Mutations in a nanobody directed against a bacterial DUF7768 domain-containing protein

Target sequence: MEKALAYVCCPSDAGKAKMQKYCRKIYELGYVPICPQFGFSPFLNEGEAEDMQAFQRMSHMVLRRCRMVVVCGKEMTGTMNTEISMADRLHIICTTLDGLIRIKEAQ

Starting nanobody (VHH) sequence: QVQLVESGGGLVQAGGSLRLSCAASGYTYRILEEGWYRQAPGKERELVAGIIISGGLTYYADSVKGRFTISRDNAKNTVYLQMNSLKPEDTAVYYCAAEAVNRKVKEYWGQGTQVTVSS

Folding the sequences together gives this model.
């Protein structure tokens, strides 16, 4: 079976180190972490409204292709709530990173 | 705030069955996961079973696989634990827990319900 894609849902200002830790843990659990901040932010300009809209659109495009959305960390943002609501509408699994760990530890 | 209220505990003979319920209520919130944990006297609290609400994915501790079943009635916002083939080793206080999101990711716990399995 192909490994499932897991969308990393975390604050955009969580920082590279935290995002790397989340992605590493999801990878260790046997999933493919999809982190838009690593894929899209390096070539987009935060100061440009059009680029931020493009970031959001591209992030939603990849989210729709993921098997699950994984909420990482303890902080929530409006963007994260939008992503969770979108997953709910699309019947995409939504869990926390701690929940994902619990699933794997019980297997 | 999310409030979790467990019910259905009691005394049962070995080999018997019980069904625990956990009703969730509170402010506007989104529960992502629910689970049952148990704690016997002098022991650490341990996971028994869990469910990811979206998709209905369930998971179980090895000690209860095949005997216990977790399920959820989304309309009643209630999670159940059907416990079959009970053993004295299942004696514990059983707790319902939920992970929910609103302004933060938070974990909520019920007050617990006693399950006692006699020989």
């Amino acid at each position: 079976m192909e490994k499932a894609l897991a969308y990393v849902c975390c604050p955009s200002d969580a920082g590279k180190a935290k995002m790397q830790k989340y992605c590493r843990k999801i990878y260790e659990l046997g999933y493919v972490p999809i982190c838009p901040q690593f894929g899209f932010s390096p070539f987009l300009n935060e100061g440009e409204a059009e680029d931020m809209q493009a970031f959001q659109r591209m992030s939603h495009m990849v989210l729709r292709r993921c098997r699950m959305v994984v909420v990482c960390g303890k902080e929530m943002t409006g963007t994260m709530n939008t992503e969770i609501s979108m997953a709910d509408r699309l019947h995409i699994i939504c869990t926390t990173l701690d929940g994902l760990i619990r699933i794997k530890e019980a297997q | 705030q999310v409030q979790l209220v467990e019910s259905g505990g009691g005394l049962v003979q070995a080999g018997g069955s019980l069904r625990l319920s956990c009703a969730a209520s509170g402010y506007t919130y989104r529960i992502l996961e629910e689970g049952w944990y148990r704690q016997a006297p002098g022991k650490e609290r341990e996971l028994v079973a869990g469910i990811i609400i979206s998709g209905g994915l369930t998971y179980y501790a090895d000690s209860v696989k095949g005997r216990f079943t977790i399920s959820r009635d989304n309309a009643k916002n209630t999670v159940y634990l059907q416990m079959n083939s009970l053993k004295p080793e299942d004696t514990a206080v059983y707790y319902c827990a939920a992970e929910a999101v609103n302004r933060k990711v938070k974990e909520y716990w019920g007050q617990g319900t006693q399950v006692t399995v006699s020989s």

The target site comprised a strand (I93 to T96), helical residues including I84, S85, D88, R102 and I103, and a loop carrying K74, E75 and M76. In the starting model, the binder's CDR1 and CDR2 met the strand and helices, while CDR3 extended from target R102 to the loop. All structures and effects were computed, and none was confirmed by experiment. Residues are numbered sequentially along each chain, without an antibody numbering scheme. Mutations always refer to the binder, and each mutant was made from the current lead, initially the starting design.

1. Against the starting design, L57I was predicted to win on binding. This CDR2 residue lay against target I93 both as leucine and as isoleucine. The branched shape of isoleucine may have fitted that hydrophobic neighbor better, although the contacts did not distinguish the two. This mutant became the current lead.

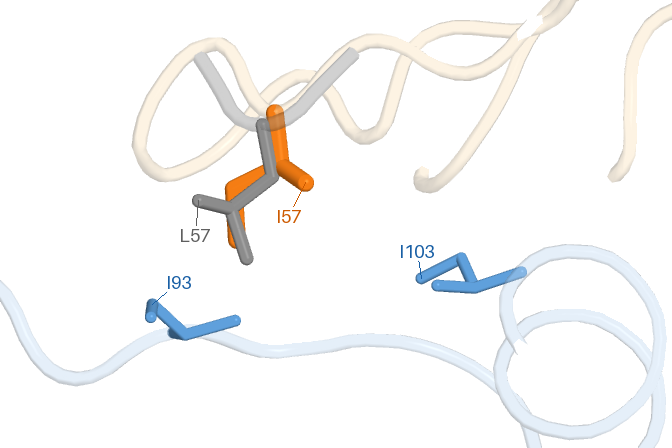
L57I beside target I93 and I103, with the old side chain in gray, the new one in orange and target residues in blue. Dashes in these pictures mark polar contacts in a single prediction; some don't hold up in repeat predictions, and the text doesn't count them.

2. With I52R, S54H and I57K in CDR2, the binder was predicted to bind much more loosely. In the lead, I52 rested on target T95 and I103, S54 hydrogen-bonded to the backbone of target C94, and I57 covered target I93. The mutant could not be placed reliably on the target. Long, charged side chains plausibly suited this largely hydrophobic surface poorly, but the three effects could not be separated. The lead was kept.

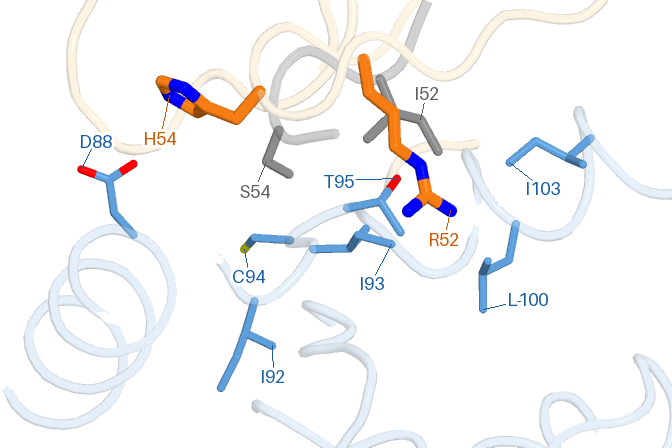
I52R and S54H, laid onto the lead's pose, near target I93, C94, T95 and I103.

3. Carrying S54P, the binder was expected to bind far worse than the current lead. Serine had hydrogen-bonded to the target backbone at C94, whereas proline gave no dependable model of the complex. Proline has neither a hydroxyl nor a backbone NH and constrains the loop, so it probably could not pair with the strand. S54 was retained.

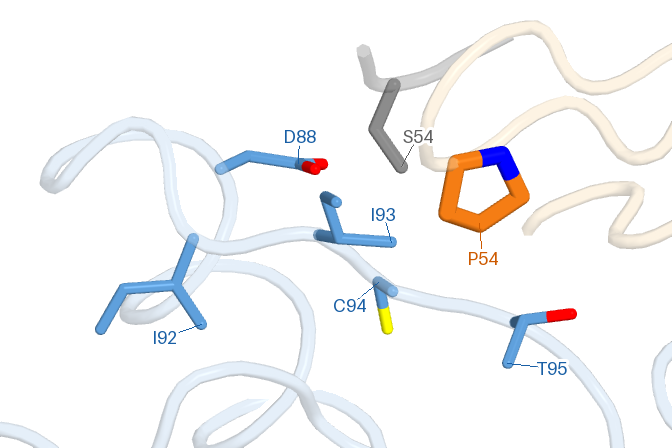
S54P near target I92, I93, C94 and T95.

4. Our calculations indicated that R30I disfavored complex formation. In CDR1, arginine had lain along target I84 and hydrogen-bonded to target S85, while isoleucine made no persistent contact. The shorter, nonpolar side chain apparently lacked both the reach and the hydrogen-bond donors for this helix. The mutation was dropped.

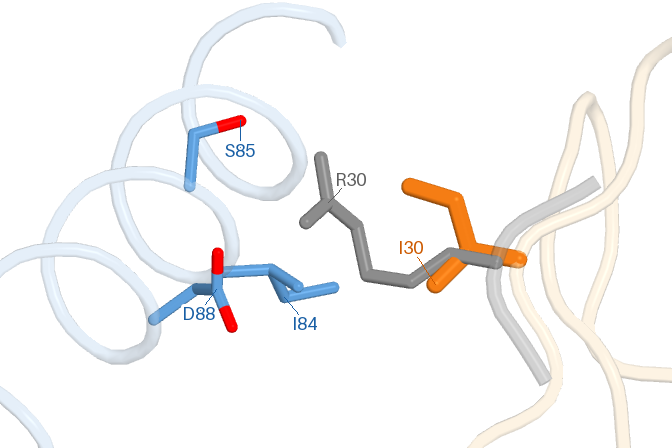
R30I near target I84, S85 and D88.

5. The combination of R30L, E33H and V105Y was predicted to lose heavily to the current lead, and its placement on the target was uncertain. In the lead, R30 engaged target I84 and S85, and E33 in CDR1 formed a hydrogen bond to target T95 and a salt bridge with target R102. V105 in CDR3 paired backbones with target K74 and nestled against K74 and M76. Loss of the charged groups or crowding by tyrosine could each have contributed. None of the mutations was kept.

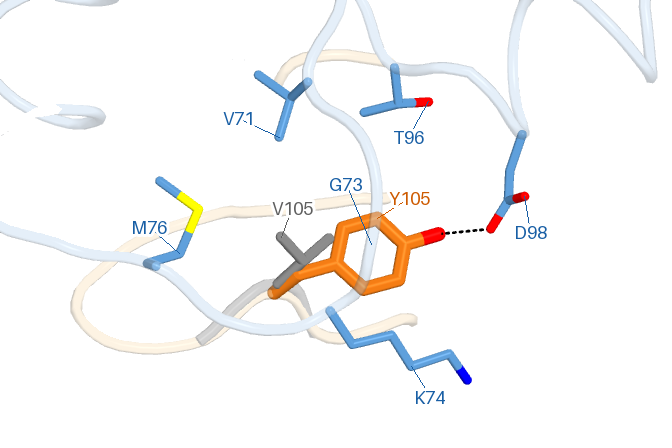
V105Y near target G73, K74 and M76.

6. With E33K, predicted binding was much looser. Glutamate had bonded to target T95 and R102. Lysine instead formed a salt bridge with target D98 and touched target G99, but brought a positive charge close to R102. Binder S54 gained contacts with target I92 and C94, while binder L32 lost its contact with C94 and binder E99 lost its salt bridge with R102. The charge reversal thus seemed to disturb neighboring interactions as well as its own. E33 was retained.

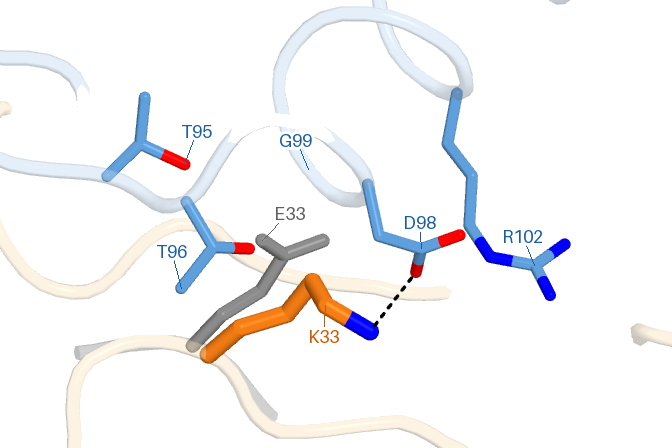
E33K near target T95, D98, G99 and R102.

7. Carrying S54Y, the binder was computed to bind far worse than the current lead. Like serine, tyrosine allowed a hydrogen bond to the backbone of target C94, and it added packing against target I84, D88 and C94. However, binder L32 lost its contact with C94, and binder K104 lost its salt bridge with target E75. The ring may have fitted only by shifting the rest of the binder. The lead was unchanged.

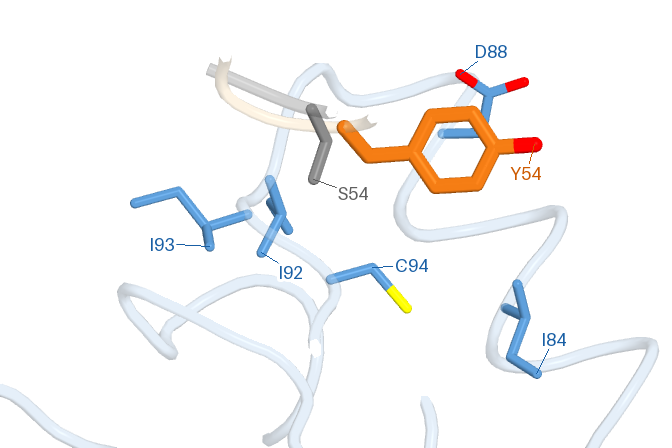
S54Y near target I84, D88 and C94.

8. Our calculations indicated that L32Y, E33T and K104H together disfavored association. Y32 extended leucine's contact with target C94 to V71 and T96, and binder S54 also settled against C94. T33 gave up the hydrogen bond to target T95 and held target R102 by a hydrogen bond in place of a salt bridge. In CDR3, H104 rested on target E75 without lysine's salt bridge. Hydrogen bonds from binder R30 to target S85 and from framework K65 to target A106 also disappeared. Extra packing apparently did not offset the polar losses, and the mutant was set aside.

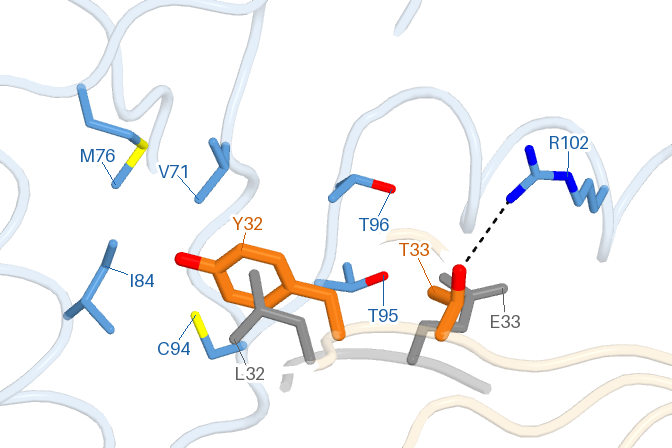
L32Y and E33T near target V71, C94, T96 and R102.

9. Against the current lead, N102G was predicted to win on binding. The backbone of this CDR3 asparagine had hydrogen-bonded to target N81, whereas glycine only grazed target M76 and N81. The contacts did not explain the gain, though glycine may have eased a strained turn in the loop. This mutant became the current lead.

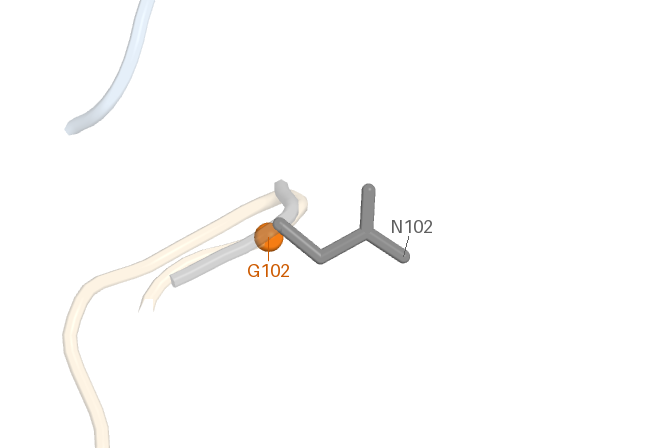
N102G, with no target residue close enough to be drawn.

10. With T28G, Y29E and E107F, the binder was expected to bind more tightly. The two CDR1 positions had no lasting target contact before or after, and position 107 in CDR3 only brushed target R102 with either side chain. Elsewhere, binder V101 gained packing against target I84, and the backbone of binder G102 formed a hydrogen bond to target N81. The benefit may therefore have come through loop positioning, but could not be assigned to any one mutation. All three were carried forward in the new lead.

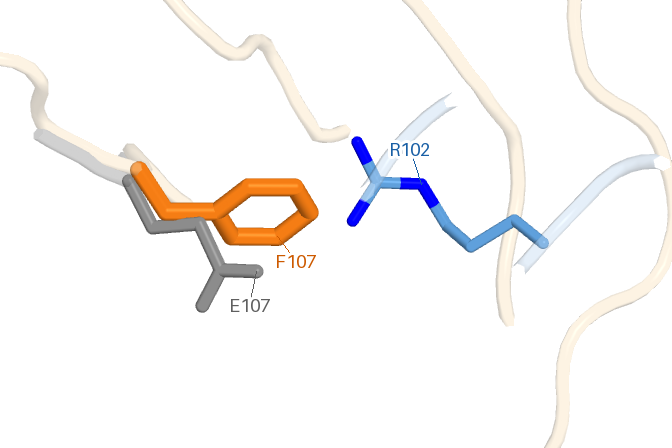
E107F near target R102.

11. Carrying R30Y, Y59R and G102E, the binder was predicted to bind far worse than the current lead. Y30 still met target I84 but lacked arginine's hydrogen bond to S85 and the salt bridge it made with D88 in this lead. In CDR2, Y59 had covered target R102, I103 and A106; R59 kept only I103 of these and bonded to the backbone of target K104. E102 preserved the backbone bond to target N81. Binder E33 and F107 gained packing on target G99 and R102, respectively, which apparently could not compensate for the losses on the helices. The lead was kept.

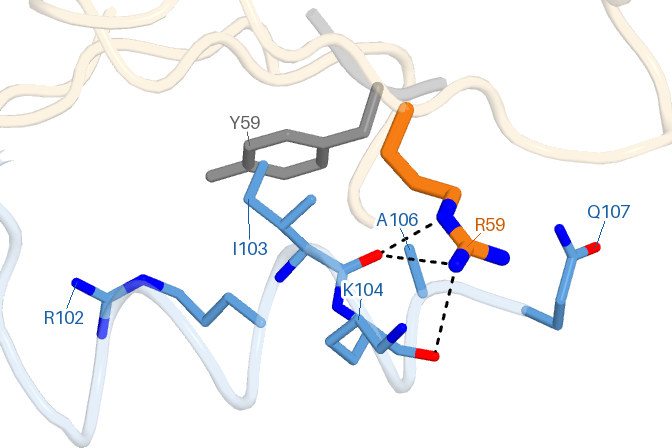
Y59R near target R102, I103, K104 and A106.

12. Our calculations indicated that R103F was roughly neutral toward complex formation. Both arginine and phenylalanine at this CDR3 position made only glancing contact with target M76, which probably explained why such different side chains were tolerated. The lead kept R103.

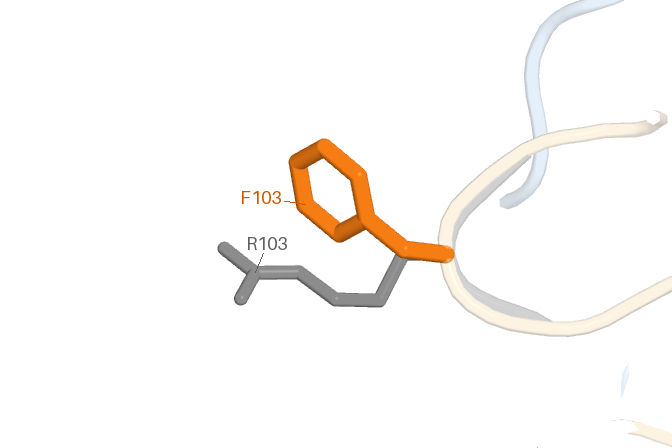
R103F, with no target residue close enough to be drawn.

13. Against the current lead, G55Y was predicted to lose on binding. Glycine in CDR2 had scarcely reached target I93, and tyrosine packed against it. However, binder S54 lost its own contact with I93, and binder G102 lost its hydrogen bond to target N81. The ring may have displaced existing contacts or altered a turn that relied on glycine. G55 was retained.

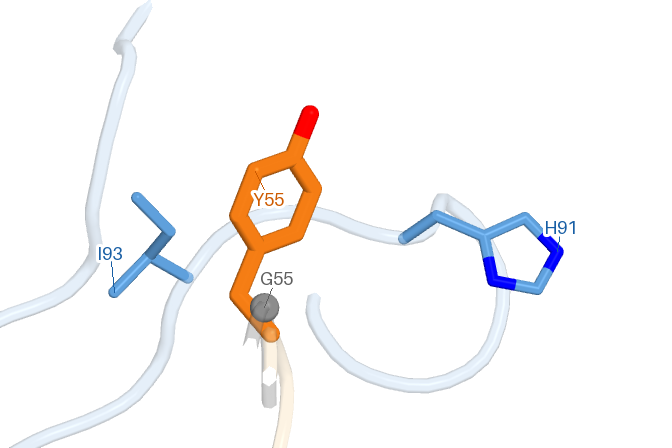
G55Y near target H91 and I93.

14. With L32Y, E33L and F107W, modelled binding was much looser. Y32 added target T96 to leucine's contacts with C94 and T95. L33 touched target G99 but could not replace the salt bridge with R102. Unlike the peripheral phenylalanine, W107 lay against target R102 and hydrogen-bonded to D98. Binder Y37, S54 and E99 also gained contacts, but binder R30 disengaged from target I84 and S85, and binder I57 from target I93. The new interactions seemed a poor exchange for the established ones, and the mutant was discarded.

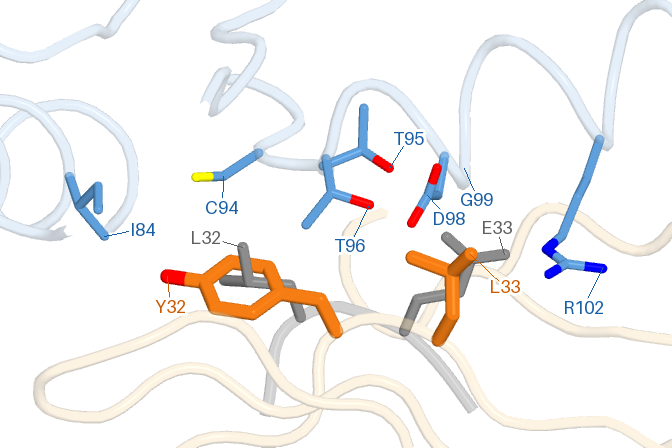
L32Y and E33L near target C94, T95, T96, G99 and R102.

15. Carrying L32I, S54Y and E99L, the binder was expected to bind far worse than the current lead. I32 kept contact with target T95 but lost C94. Y54 again reached target I84 and D88 and maintained a backbone bond to C94. In CDR3, L99 still rested on target T96 and removed a negative charge near target D98, but forfeited the hydrogen bond to T96 and the salt bridge with R102. Binder R30 also lost its salt bridge with target D88, and binder I52 its contact with target T95. S54Y had been strongly unfavorable alone, so the cost of the other two mutations remained unclear. The lead was unchanged.

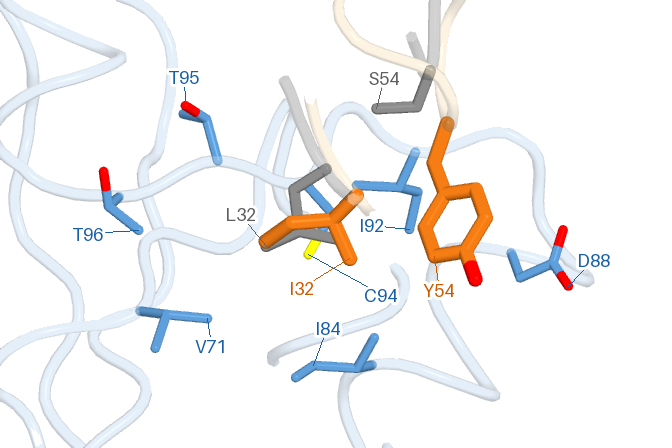
S54Y and L32I near target I84, D88, C94 and T95.

16. Our calculations indicated that L32P strongly disfavored complex formation. Leucine had packed against target C94 and T95, whereas proline only skimmed the strand. Binder V101 and G102 also lost their respective contacts with target I84 and N81. Proline was probably too short to fill the space and may have distorted CDR1. L32 was retained.

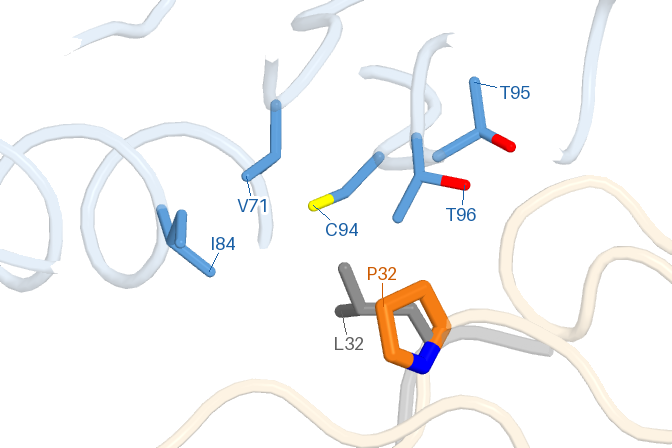
L32P near target C94, T95 and T96.

17. The combination of L32M, E33R and S54D was predicted to lose heavily to the current lead. M32 extended leucine's strand contacts to target T96, and D54 preserved serine's contacts with target I93 and C94. R33 lay against target D98 and G99, replacing the salt bridge with R102 by a like-charge approach. Binder L47 and I52 gained contacts, and binder I57 moved from target I93 to I103. Binder R30 lost its bond to target S85, and binder E99 its salt bridge with R102. The resemblance to E33K suggested a role for charge reversal, although it was not isolated here. The lead was kept.

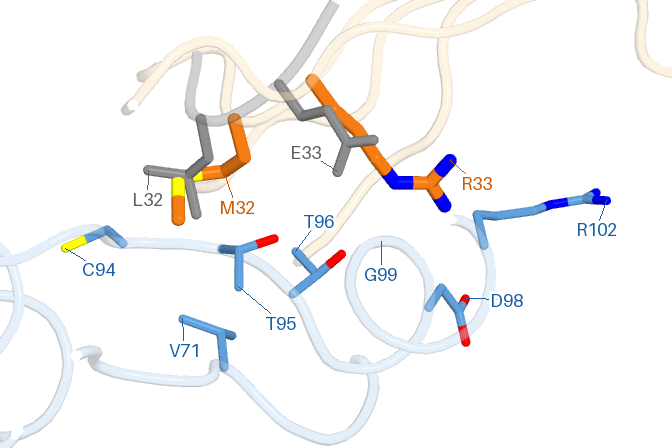
L32M and E33R near target C94, T96, D98 and R102.

The best design overall was mutant 10, which carried T28G, Y29E, L57I, N102G and E107F. Its interface was modelled with confidence, and it was predicted to bind far better than the starting design.

Final sequence: QVQLVESGGGLVQAGGSLRLSCAASGYGERILEEGWYRQAPGKERELVAGIIISGGITYYADSVKGRFTISRDNAKNTVYLQMNSLKPEDTAVYYCAAEAVGRKVKFYWGQGTQVTVSS

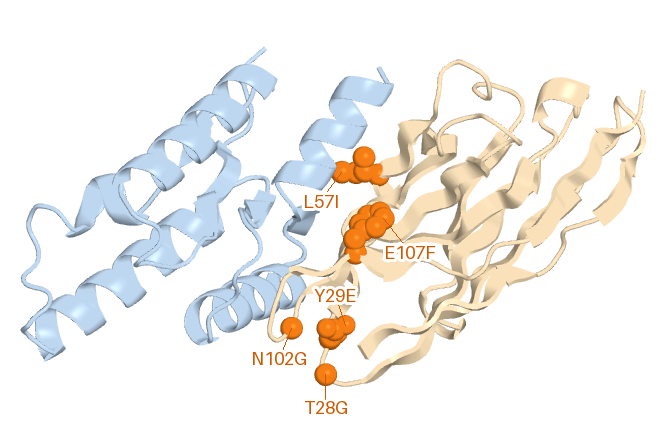
The final complex, with the target in pale blue, the binder in pale orange and side chains that differ from the start as orange spheres.

For this target, the predictions favored a close fit along the central strand, flanked by complementary charges. On the strand, this meant aliphatic binder residues at L32, I52 and I57 against target I93 to T95, with a small serine at 54 bonding to the C94 backbone. Around it, acidic binder residues E33 and E99 paired with target R102, while the long, basic binder R30 reached target I84, S85 and D88. Binder Y59 covered the helix at target I103, and binder V101, K104 and V105 met the target's K74 to M76 loop with hydrophobic packing, a salt bridge and backbone pairing, although none of these four was varied alone.

The predictions argued against a positive charge at binder position 33, proline at 32 or 54, tyrosine at 54 or 55, and isoleucine at 30. Every mutant that replaced E33 or R30 had weaker predicted binding, and added contacts often came at the expense of existing ones. The modelled gains came from a conservative hydrophobic exchange and from loop positions that had little side-chain contact with the target.